Side-chain changes in a minibinder against an Asp23/Gls24 family protein

The target is an Asp23/Gls24 family envelope stress response protein from Cytobacillus, or possibly one domain of it.

Target sequence: MIEKILSNGKLHITEEVLAIITLLAIEDVEGIAKSVSGIKDDIFGVLKPNYTKKGISIENDKDGVEINIKISVYFENNVVEICEKLQHLVAQEIYAMTGVSIKNINIKVDQIIKAS

Starting binder sequence: MSNLDPEVLEELREMVRNAPSDDVFKALREFLRSIASKSPERRLAIIEVFAELMRELMDEEELSQ

Folding the sequences together gives this model.
Amino acid sequence: MIEKILSNGKLHITEEVLAIITLLAIEDVEGIAKSVSGIKDDIFGVLKPNYTKKGISIENDKDGVEINIKISVYFENNVVEICEKLQHLVAQEIYAMTGVSIKNINIKVDQIIKAS
Amino acid sequence: MSNLDPEVLEELREMVRNAPSDDVFKALREFLRSIASKSPERRLAIIEVFAELMRELMDEEELSQ
Repeated sequence: MIEKILSNGKLHITEEVLAIITLLAIEDVEGIAKSVSGIKDDIFGVLKPNYTKKGISIENDKDGVEINIKISVYFENNVVEICEKLQHLVAQEIYAMTGVSIKNINIKVDQIIKAS
Repeated sequence: MSNLDPEVLEELREMVRNAPSDDVFKALREFLRSIASKSPERRLAIIEVFAELMRELMDEEELSQ
């Protein structure tokens, strides 16, 4: 549970909500390979804490929120550029919706895949 | 869970239960665009309820298996 102080009270944010925002951002970045299992299974994966997480983890401690993302990228793309775009988009969307600033967004590129 | 108007909550519930498995994020985006784009707090509340509804759906599917 992540807590944000607002002008008129408090906002409580679950890690699952942050993971869903992150999944939305991943789908918006061109060049990231789509999951073979599909979007529904990706959502279920972040909702099952006891299930093996597939690509997204959220860590929250007193020093801040850290997001870890595992993706695959299509071969023809600039991996560094894609990763930087994703970091920016995830941070921007979470801040816009919640006011929470993310300490770190760590991206692991698992594979580089030939698209065609 | 009750951060939304009852009408909005019912629309979101119907969306989650009726959307095809591969289209559920597309449906969520369209819903967020139509409703929550006016307020960051409302967008967040919708995503929170969406997560709860998906958890309910996941639990129902596990029980039916």

All structures and binding effects described here are computed predictions, and none has been measured.

1. With E61F, the binder may well bind the target just as before. Glu61, in the binder's helix 3, rests against the target's Phe44. A phenylalanine could in principle pair with that ring, but the new side chain finds no lasting partner. Elsewhere, the binder's Leu44 picks up the target's Met97. Position 61 appears to contribute little, and the starting design remains the best so far.

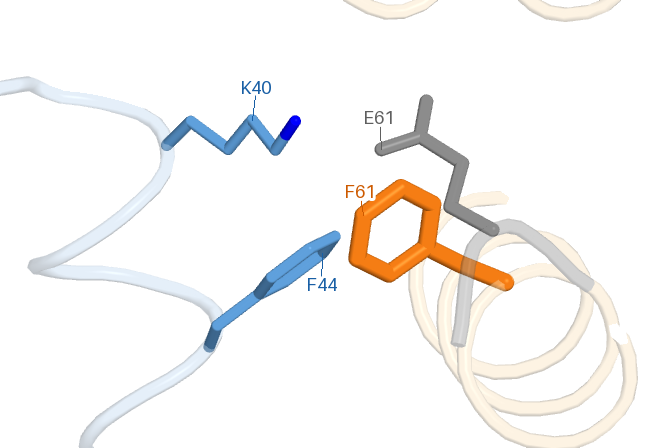
E61F near the target's Lys40 and Phe44, with the old side chain in gray, the new one in orange and target residues in blue. Only one of the repeated predictions is pictured each time, with dashes for its possible hydrogen bonds; the text follows the consensus of the predictions, so the two can differ.

2. From what the model says, E48L likely has no effect on binding. Glu48, also in the binder's helix 3, only grazes the target's His12 and Val17, whereas leucine settles against Val17. The binder's Pro40, Leu44 and Ile47 also gain contacts, with the target's Ala96, Met97 and Leu24 respectively. The added nonpolar contact brings no clear benefit, and the change is not kept.

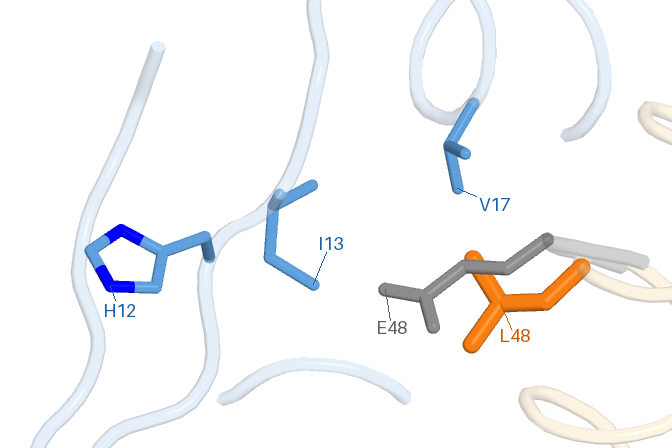
E48L beside the target's His12, Ile13 and Val17.

3. The binder bearing R29F+R43M is predicted to underperform the best design so far. Arg29, in the binder's helix 2, hydrogen-bonds to the backbone of the target's Leu24, lies against Leu24 and Glu27, and forms a salt bridge with Asp28. Arg43, in helix 3, merely brushes the target's Met97. The variant cannot be placed reliably on the target. Phenylalanine can supply neither of Arg29's polar interactions, which is a plausible cause, but the effects of the two changes cannot be separated. Both are dropped.

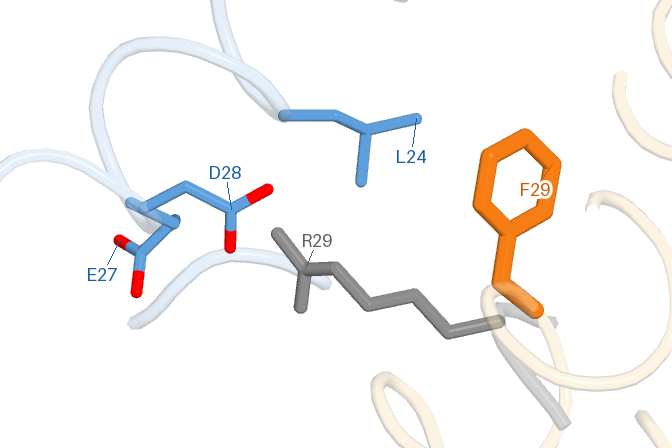
R29F with the target's Leu24, Glu27 and Asp28.

4. Carrying M54L, the binder outperforms the best design so far in predicted binding. Met54, in helix 3, reaches the target's Lys40, Ile43 and Phe44, while leucine keeps only Ile43. The binder's Leu44 gains the target's Met97, but its Phe50 loses the target's Ile43, and its Leu57 and Glu61 lose Phe44. These contacts do not explain the improvement. Leucine favors a helix and is less flexible than methionine, so it may cost less to fix in place against this nonpolar surface. M54L is carried forward.

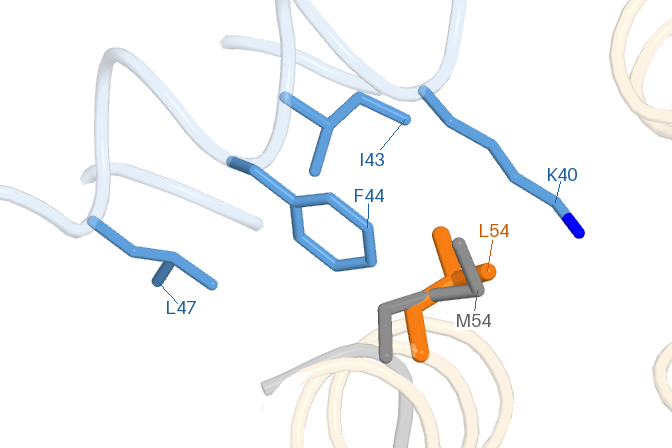
M54L among the target's Lys40, Ile43, Phe44 and Leu47.

5. As for I47R, the binder ends up with far worse predicted binding. Ile47, in the binder's helix 3, occupies a hydrophobic patch formed by the target's Val17, Ile20, Leu24 and Met97. With arginine there, the model finds no dependable arrangement of the complex. A long, charged side chain would probably have to shed water in this patch without finding an acidic partner in return. Isoleucine stays.

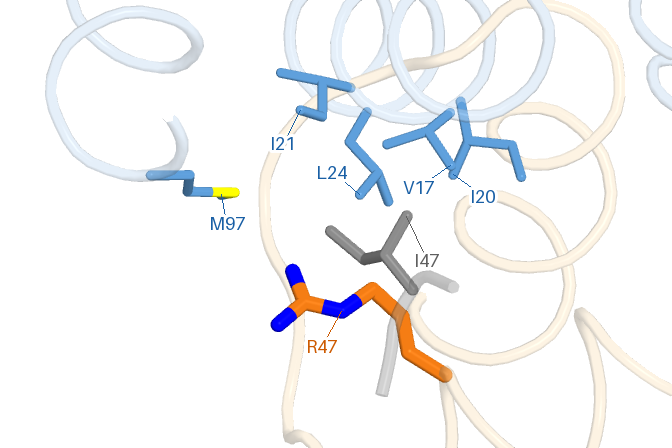
I47R, laid onto the earlier design's pose, with the target's Val17, Ile20, Ile21, Leu24 and Met97.

6. With D22P, the binder may well bind the target more avidly. Asp22, early in the binder's helix 2, has no stable contact with the target, and proline only skims the target's loop residue Lys34. The binder's Leu44 gains the target's Ile13 and its Glu61 forms a salt bridge with Lys40, while its Arg29 no longer lies against Leu24. So little direct contact suggests an indirect benefit: proline restricts the backbone and is often well accommodated in the first turn of a helix. D22P joins M54L in the best design so far.

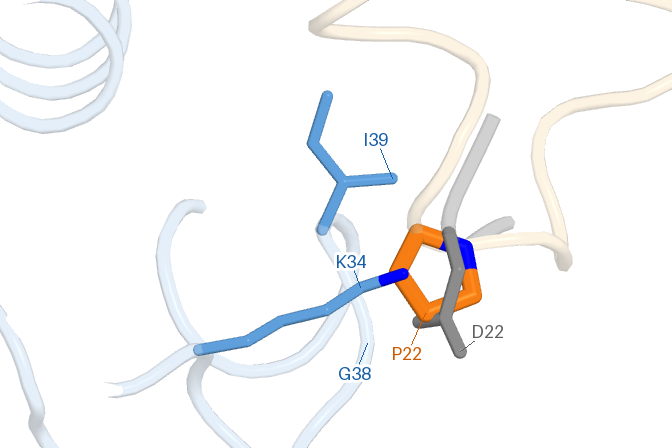
D22P near the target's Lys34, Gly38 and Ile39.

7. According to the model, I47V likely diminishes binding. Valine keeps the branched, nonpolar character of the binder's Ile47 but is one carbon shorter. It still meets the target's Val17 and Ile20, yet falls short of Leu24 and Met97, and the binder's Leu44 also loses Met97. In this design, the less complete filling of the patch may account for the decline. The change is set aside.

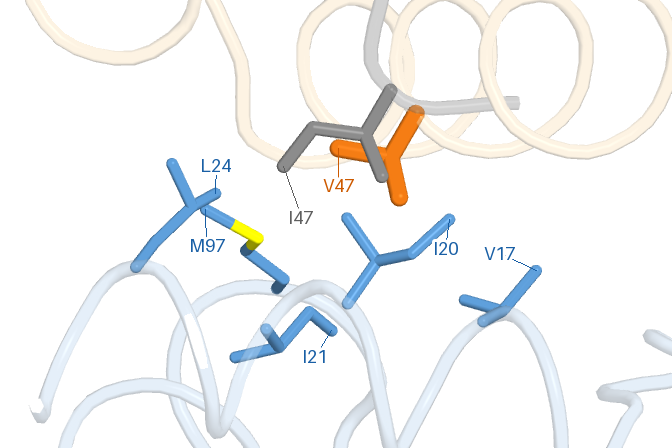
I47V facing the target's Val17, Ile20, Ile21, Leu24 and Met97.

8. The binder bearing M58E is predicted to underperform the best design so far by a wide margin. Met58, in helix 3, lies against the target's Phe44 and Leu47. Glutamate keeps both contacts and adds a salt bridge with the target's Lys48, while the binder's Phe50 loses Ile20. The contacts alone would hardly suggest so large a decline. A likely explanation is that holding a carboxylate against hydrophobic side chains costs more than an exposed salt bridge repays. Methionine is retained.

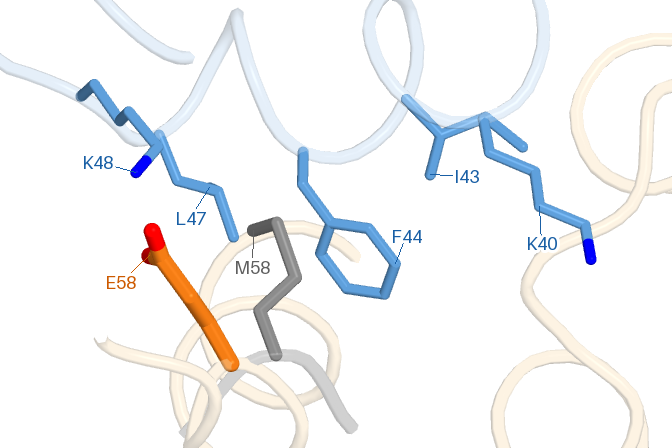
M58E with the target's Lys40, Ile43, Phe44, Leu47 and Lys48.

9. Carrying L57R, the binder matches the best design so far in predicted binding. By this stage Leu57, in helix 3, has no persistent contact with the target, and arginine makes none either. The binder's Leu54 gains the target's Phe44, while the contacts of its Phe25 with Ile39, Pro40 with Met97 and Glu61 with Lys40 lapse. The position presumably tolerates a charge because it lies outside the contact surface. The change is not adopted at this step.

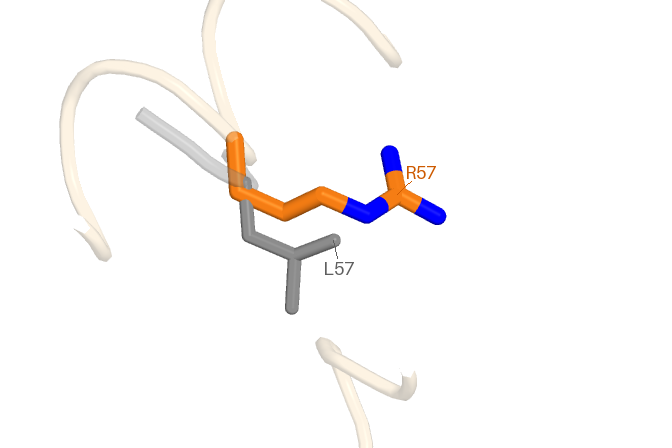
L57R, with no target residue close enough to be drawn.

10. As for R55N, the binder ends up binding much worse in the prediction. In the best design so far, Arg55 of helix 3 forms a salt bridge with the target's Glu16. Asparagine is neutral, considerably shorter and less suited to a helix, and the variant has no trustworthy placement on the target. The result suggests that this charge pair helps to position the binder, although a less stable helix could also contribute. Arg55 stays.

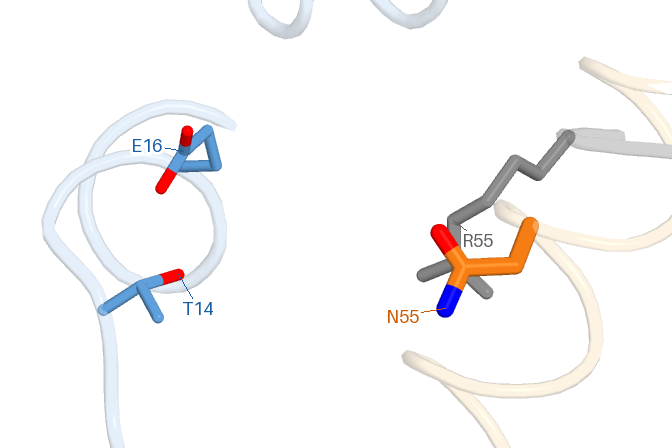
R55N near the target's Thr14 and Glu16.

11. With F25I+L57R, the binder may well bind the target more avidly. Phe25, in the binder's helix 2, contacts the target's Ile20, Leu23 and Ile39. Isoleucine keeps Leu23 and Ile39 and exchanges Ile20 for Leu24, while Arg57 stays clear of the target. The binder's Leu32 now reaches the target's Leu24, and its Leu54 and Arg55 reach Phe44. The contacts of its Pro40 with Met97, Met58 with Leu47 and Glu61 with Lys40 are lost. Since L57R alone made no clear difference to the same design, the gain probably comes from F25I or from the combination. A smaller side chain may let helix 2 sit more comfortably against the target's aliphatic residues. Both changes are carried forward.

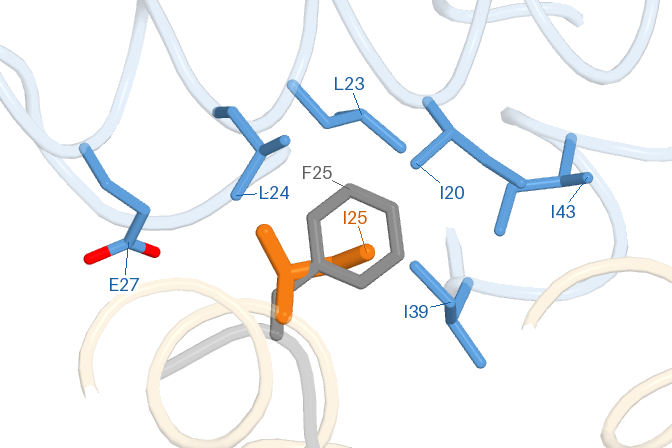
F25I among the target's Ile20, Leu23, Leu24, Glu27, Ile39 and Ile43.

12. In the model, S21P+P22E likely has no effect on binding. The pair moves the proline one place earlier in the binder's helix 2. Pro21 grazes the target's Ile39 just as serine does, and Glu22 gives up the faint contact of Pro22 with the target's Lys34. That contact therefore seems dispensable, and a proline at either position may steady the start of the helix similarly. Ser21 and Pro22 remain.

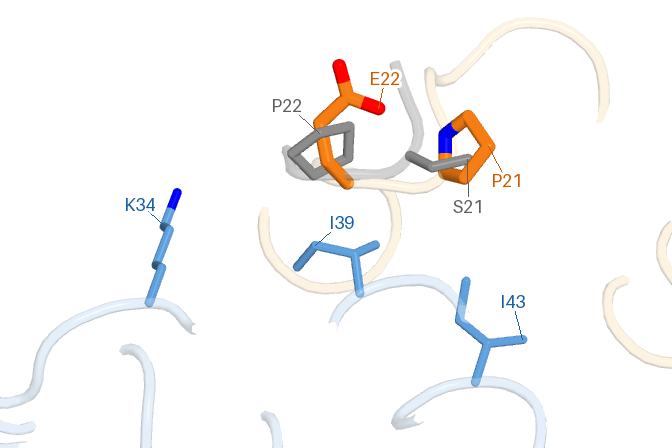
S21P+P22E near the target's Lys34, Ile39 and Ile43.

13. The binder bearing E48R is predicted to perform like the best design so far. The binder's Glu48 lies at the fringe of the target's His12, Ile13 and Val17. Arginine reverses the charge and donates a hydrogen bond to the backbone of His12, in a strand of the target. At the edge of an interface, such a bond may do little more than replace one made with water. The change is not kept.

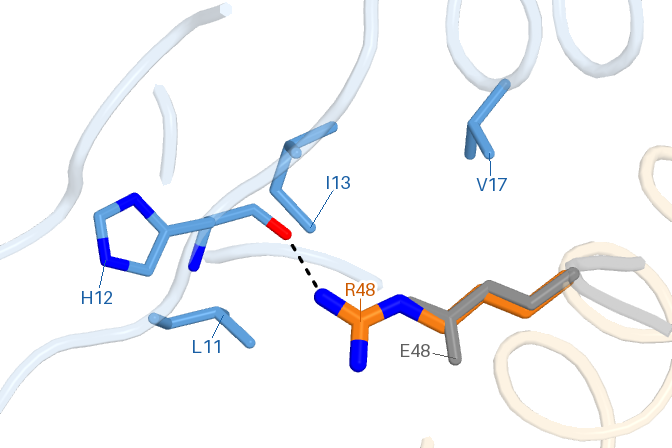
E48R beside the target's Leu11, His12, Ile13 and Val17.

14. Carrying I47V, this time on top of F25I+L57R, the binder matches the best design so far in predicted binding. As in step 7, valine holds the target's Val17 and Ile20 but loses Leu24 and Met97. The binder's Val24 also loses the target's Ile39. The contacts do not show why the same shortening is now tolerated, though the target's Leu24 has since gained the binder's Ile25 and Leu32 as partners, which may compensate. The cost of a change can evidently depend on the rest of the design. Ile47 is retained.

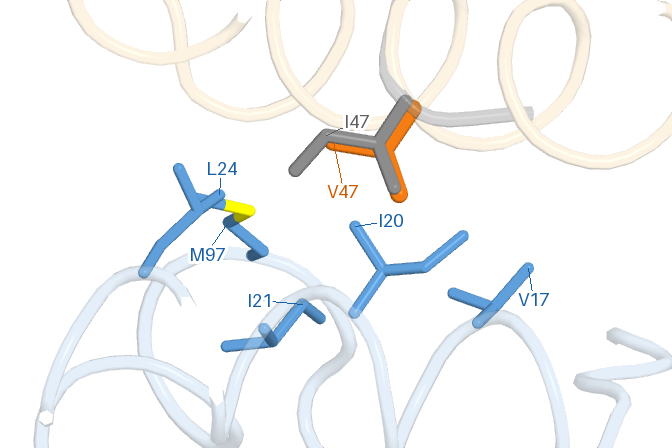
I47V in the design carrying F25I+L57R, with the target's Val17, Ile20, Ile21, Leu24 and Met97.

15. As for A51V, the binder ends up with about the same predicted binding as before. Ala51, in helix 3, lightly touches the target's Ile20 and Phe44, whereas valine presses against Glu16 and Val17. The binder's Ile25 gains the target's Ile43, and its Leu54 gains Ile43 and Leu47. In exchange, its Val24 loses Ile39, Arg55 loses Phe44 and Met58 loses Lys40. The extra bulk seems to redistribute the packing without improving it, and alanine stays.

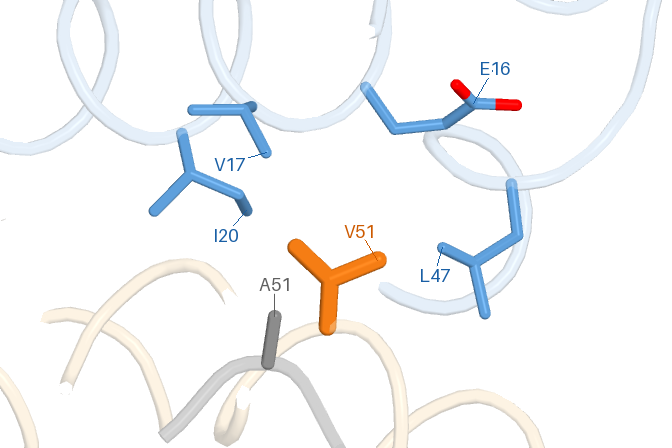
A51V with the target's Glu16, Val17, Ile20 and Leu47.

16. With I47F, the binder may well bind the target far less avidly. Phenylalanine is hydrophobic, like the binder's Ile47, but the model can no longer settle on a position for the binder. The rigid ring is probably too large or too flat for the space among the target's Val17, Ile20, Leu24 and Met97. Together with the arginine and valine variants, this suggests that the site selects for shape as well as nonpolar character. The change is discarded.

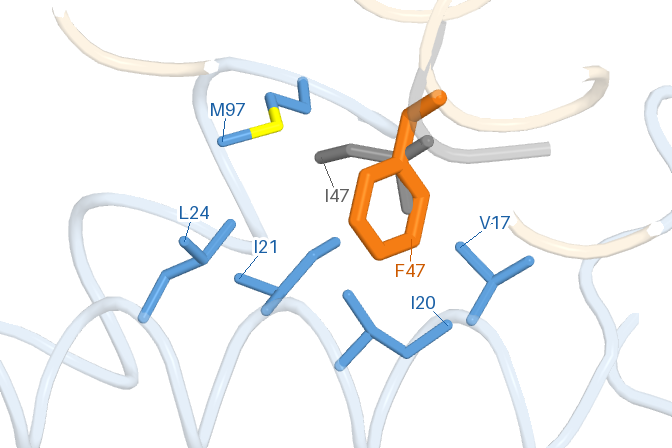
I47F, laid onto the earlier design's pose, with the target's Val17, Ile20, Ile21, Leu24 and Met97.

17. From what the model says, A51P likely diminishes binding severely. The binder's Ala51 has only slight contact with the target's Ile20 and Phe44, yet proline leaves the complex without a reliable structure. Since valine is tolerated here, size is an unlikely cause. Proline cannot donate the backbone hydrogen bond needed within a helix, and it probably distorts helix 3 between the contacts made by the binder's Ile47 and Arg55. Alanine is again retained.

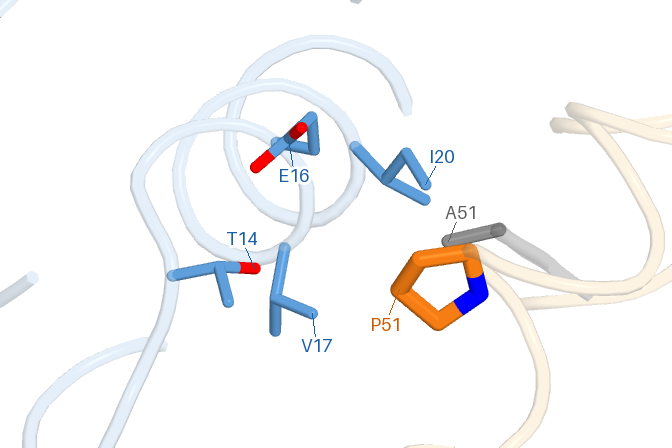
A51P, laid onto the earlier design's pose, near the target's Thr14, Glu16, Val17 and Ile20.

18. The binder bearing E48A is expected to perform like the best design so far. Of the faint contacts that the binder's Glu48 makes with the target's His12, Ile13 and Val17, alanine keeps only the last. The binder's Ile47 gains the target's Ile21, its Met58 regains Leu47, and its Glu62 forms a salt bridge with Lys48. Meanwhile its Val24 loses Ile39, and its Leu54 and Arg55 lose Phe44. With leucine, arginine and alanine all comparable to glutamate, position 48 appears largely indifferent to its side chain. The change is not adopted.

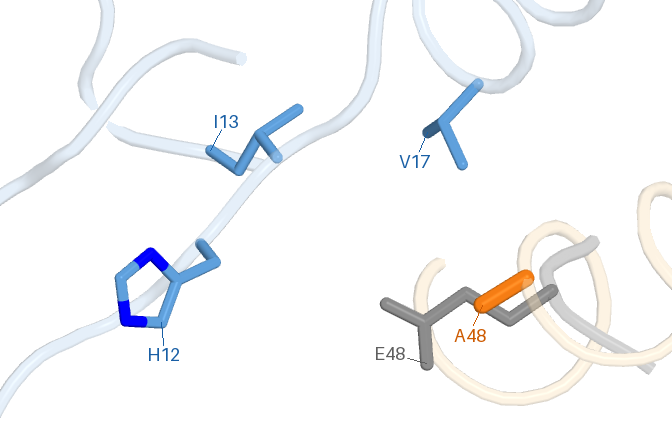
E48A beside the target's His12, Ile13 and Val17.

19. Carrying P22E+L44Q, the binder falls far below the best design so far in predicted binding. The binder's Pro22 only skims the target's Lys34, whereas its Leu44, in helix 3, rests against the target's Met97 and Thr98. The variant yields no credible arrangement on the target. A polar amide may suit that largely nonpolar surface poorly, and Glu22 was tolerated in step 12. There, however, it came with a proline at position 21, which is absent here, so the decline cannot be assigned to either change alone. Neither is kept.

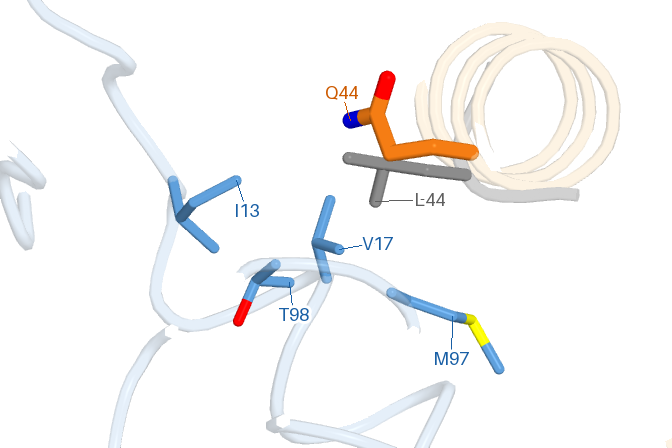
L44Q, laid onto the earlier design's pose, with the target's Ile13, Val17, Met97 and Thr98.

The best design overall is the one from step 11, which carries D22P+F25I+M54L+L57R. It is predicted to bind far better than the starting design, and its interface is modelled with confidence.

Final binder sequence: MSNLDPEVLEELREMVRNAPSPDVIKALREFLRSIASKSPERRLAIIEVFAELLRERMDEEELSQ

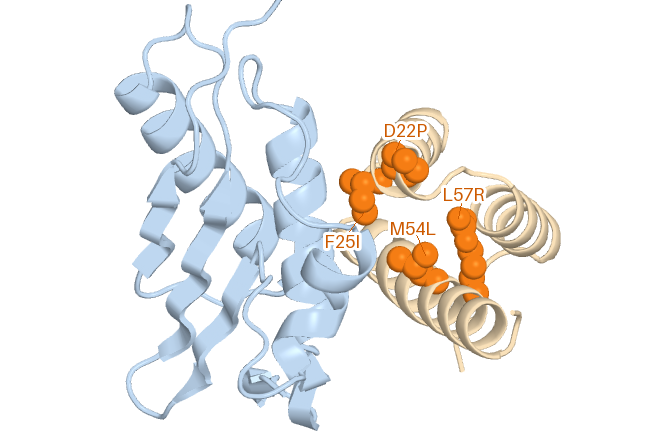
The whole final complex, with the target in pale blue, the binder in pale orange and the side chains that differ from the start as orange spheres.

The predictions favor a binder that covers this target's hydrophobic helical surface with medium-sized nonpolar side chains. In the binder's helix 3, position 47 does best with isoleucine, which spans the target's Val17, Ile20, Leu24 and Met97; valine serves in only one of the two designs tested. Leucine at 54 and methionine at 58 suit the area around the target's Phe44, while the binder's Leu44 covers Met97 and Thr98 and its Phe50 meets Ile20. In helix 2, the favored design has isoleucine at 25 against the target's Leu23, Leu24 and Ile39, supported by the binder's Val24, Leu28 and Leu32, and a proline near the start of the helix.

Around this core, the predictions favor long, positively charged side chains facing the target's acids: Arg55 with Glu16 and, on less direct evidence, Arg29 with Asp28. The binder's Glu62 also pairs with the target's Lys40, although its importance is untested. Binder positions 48, 57 and 61 accept the substitutions tried, and position 51 accepts alanine or valine. The models disfavor arginine or an aromatic ring at 47, an acid at 58, a short neutral residue at 55, proline within helix 3 at 51 and possibly a polar residue at 44. An added contact, hydrogen bond or salt bridge does not in itself improve predicted binding to this target.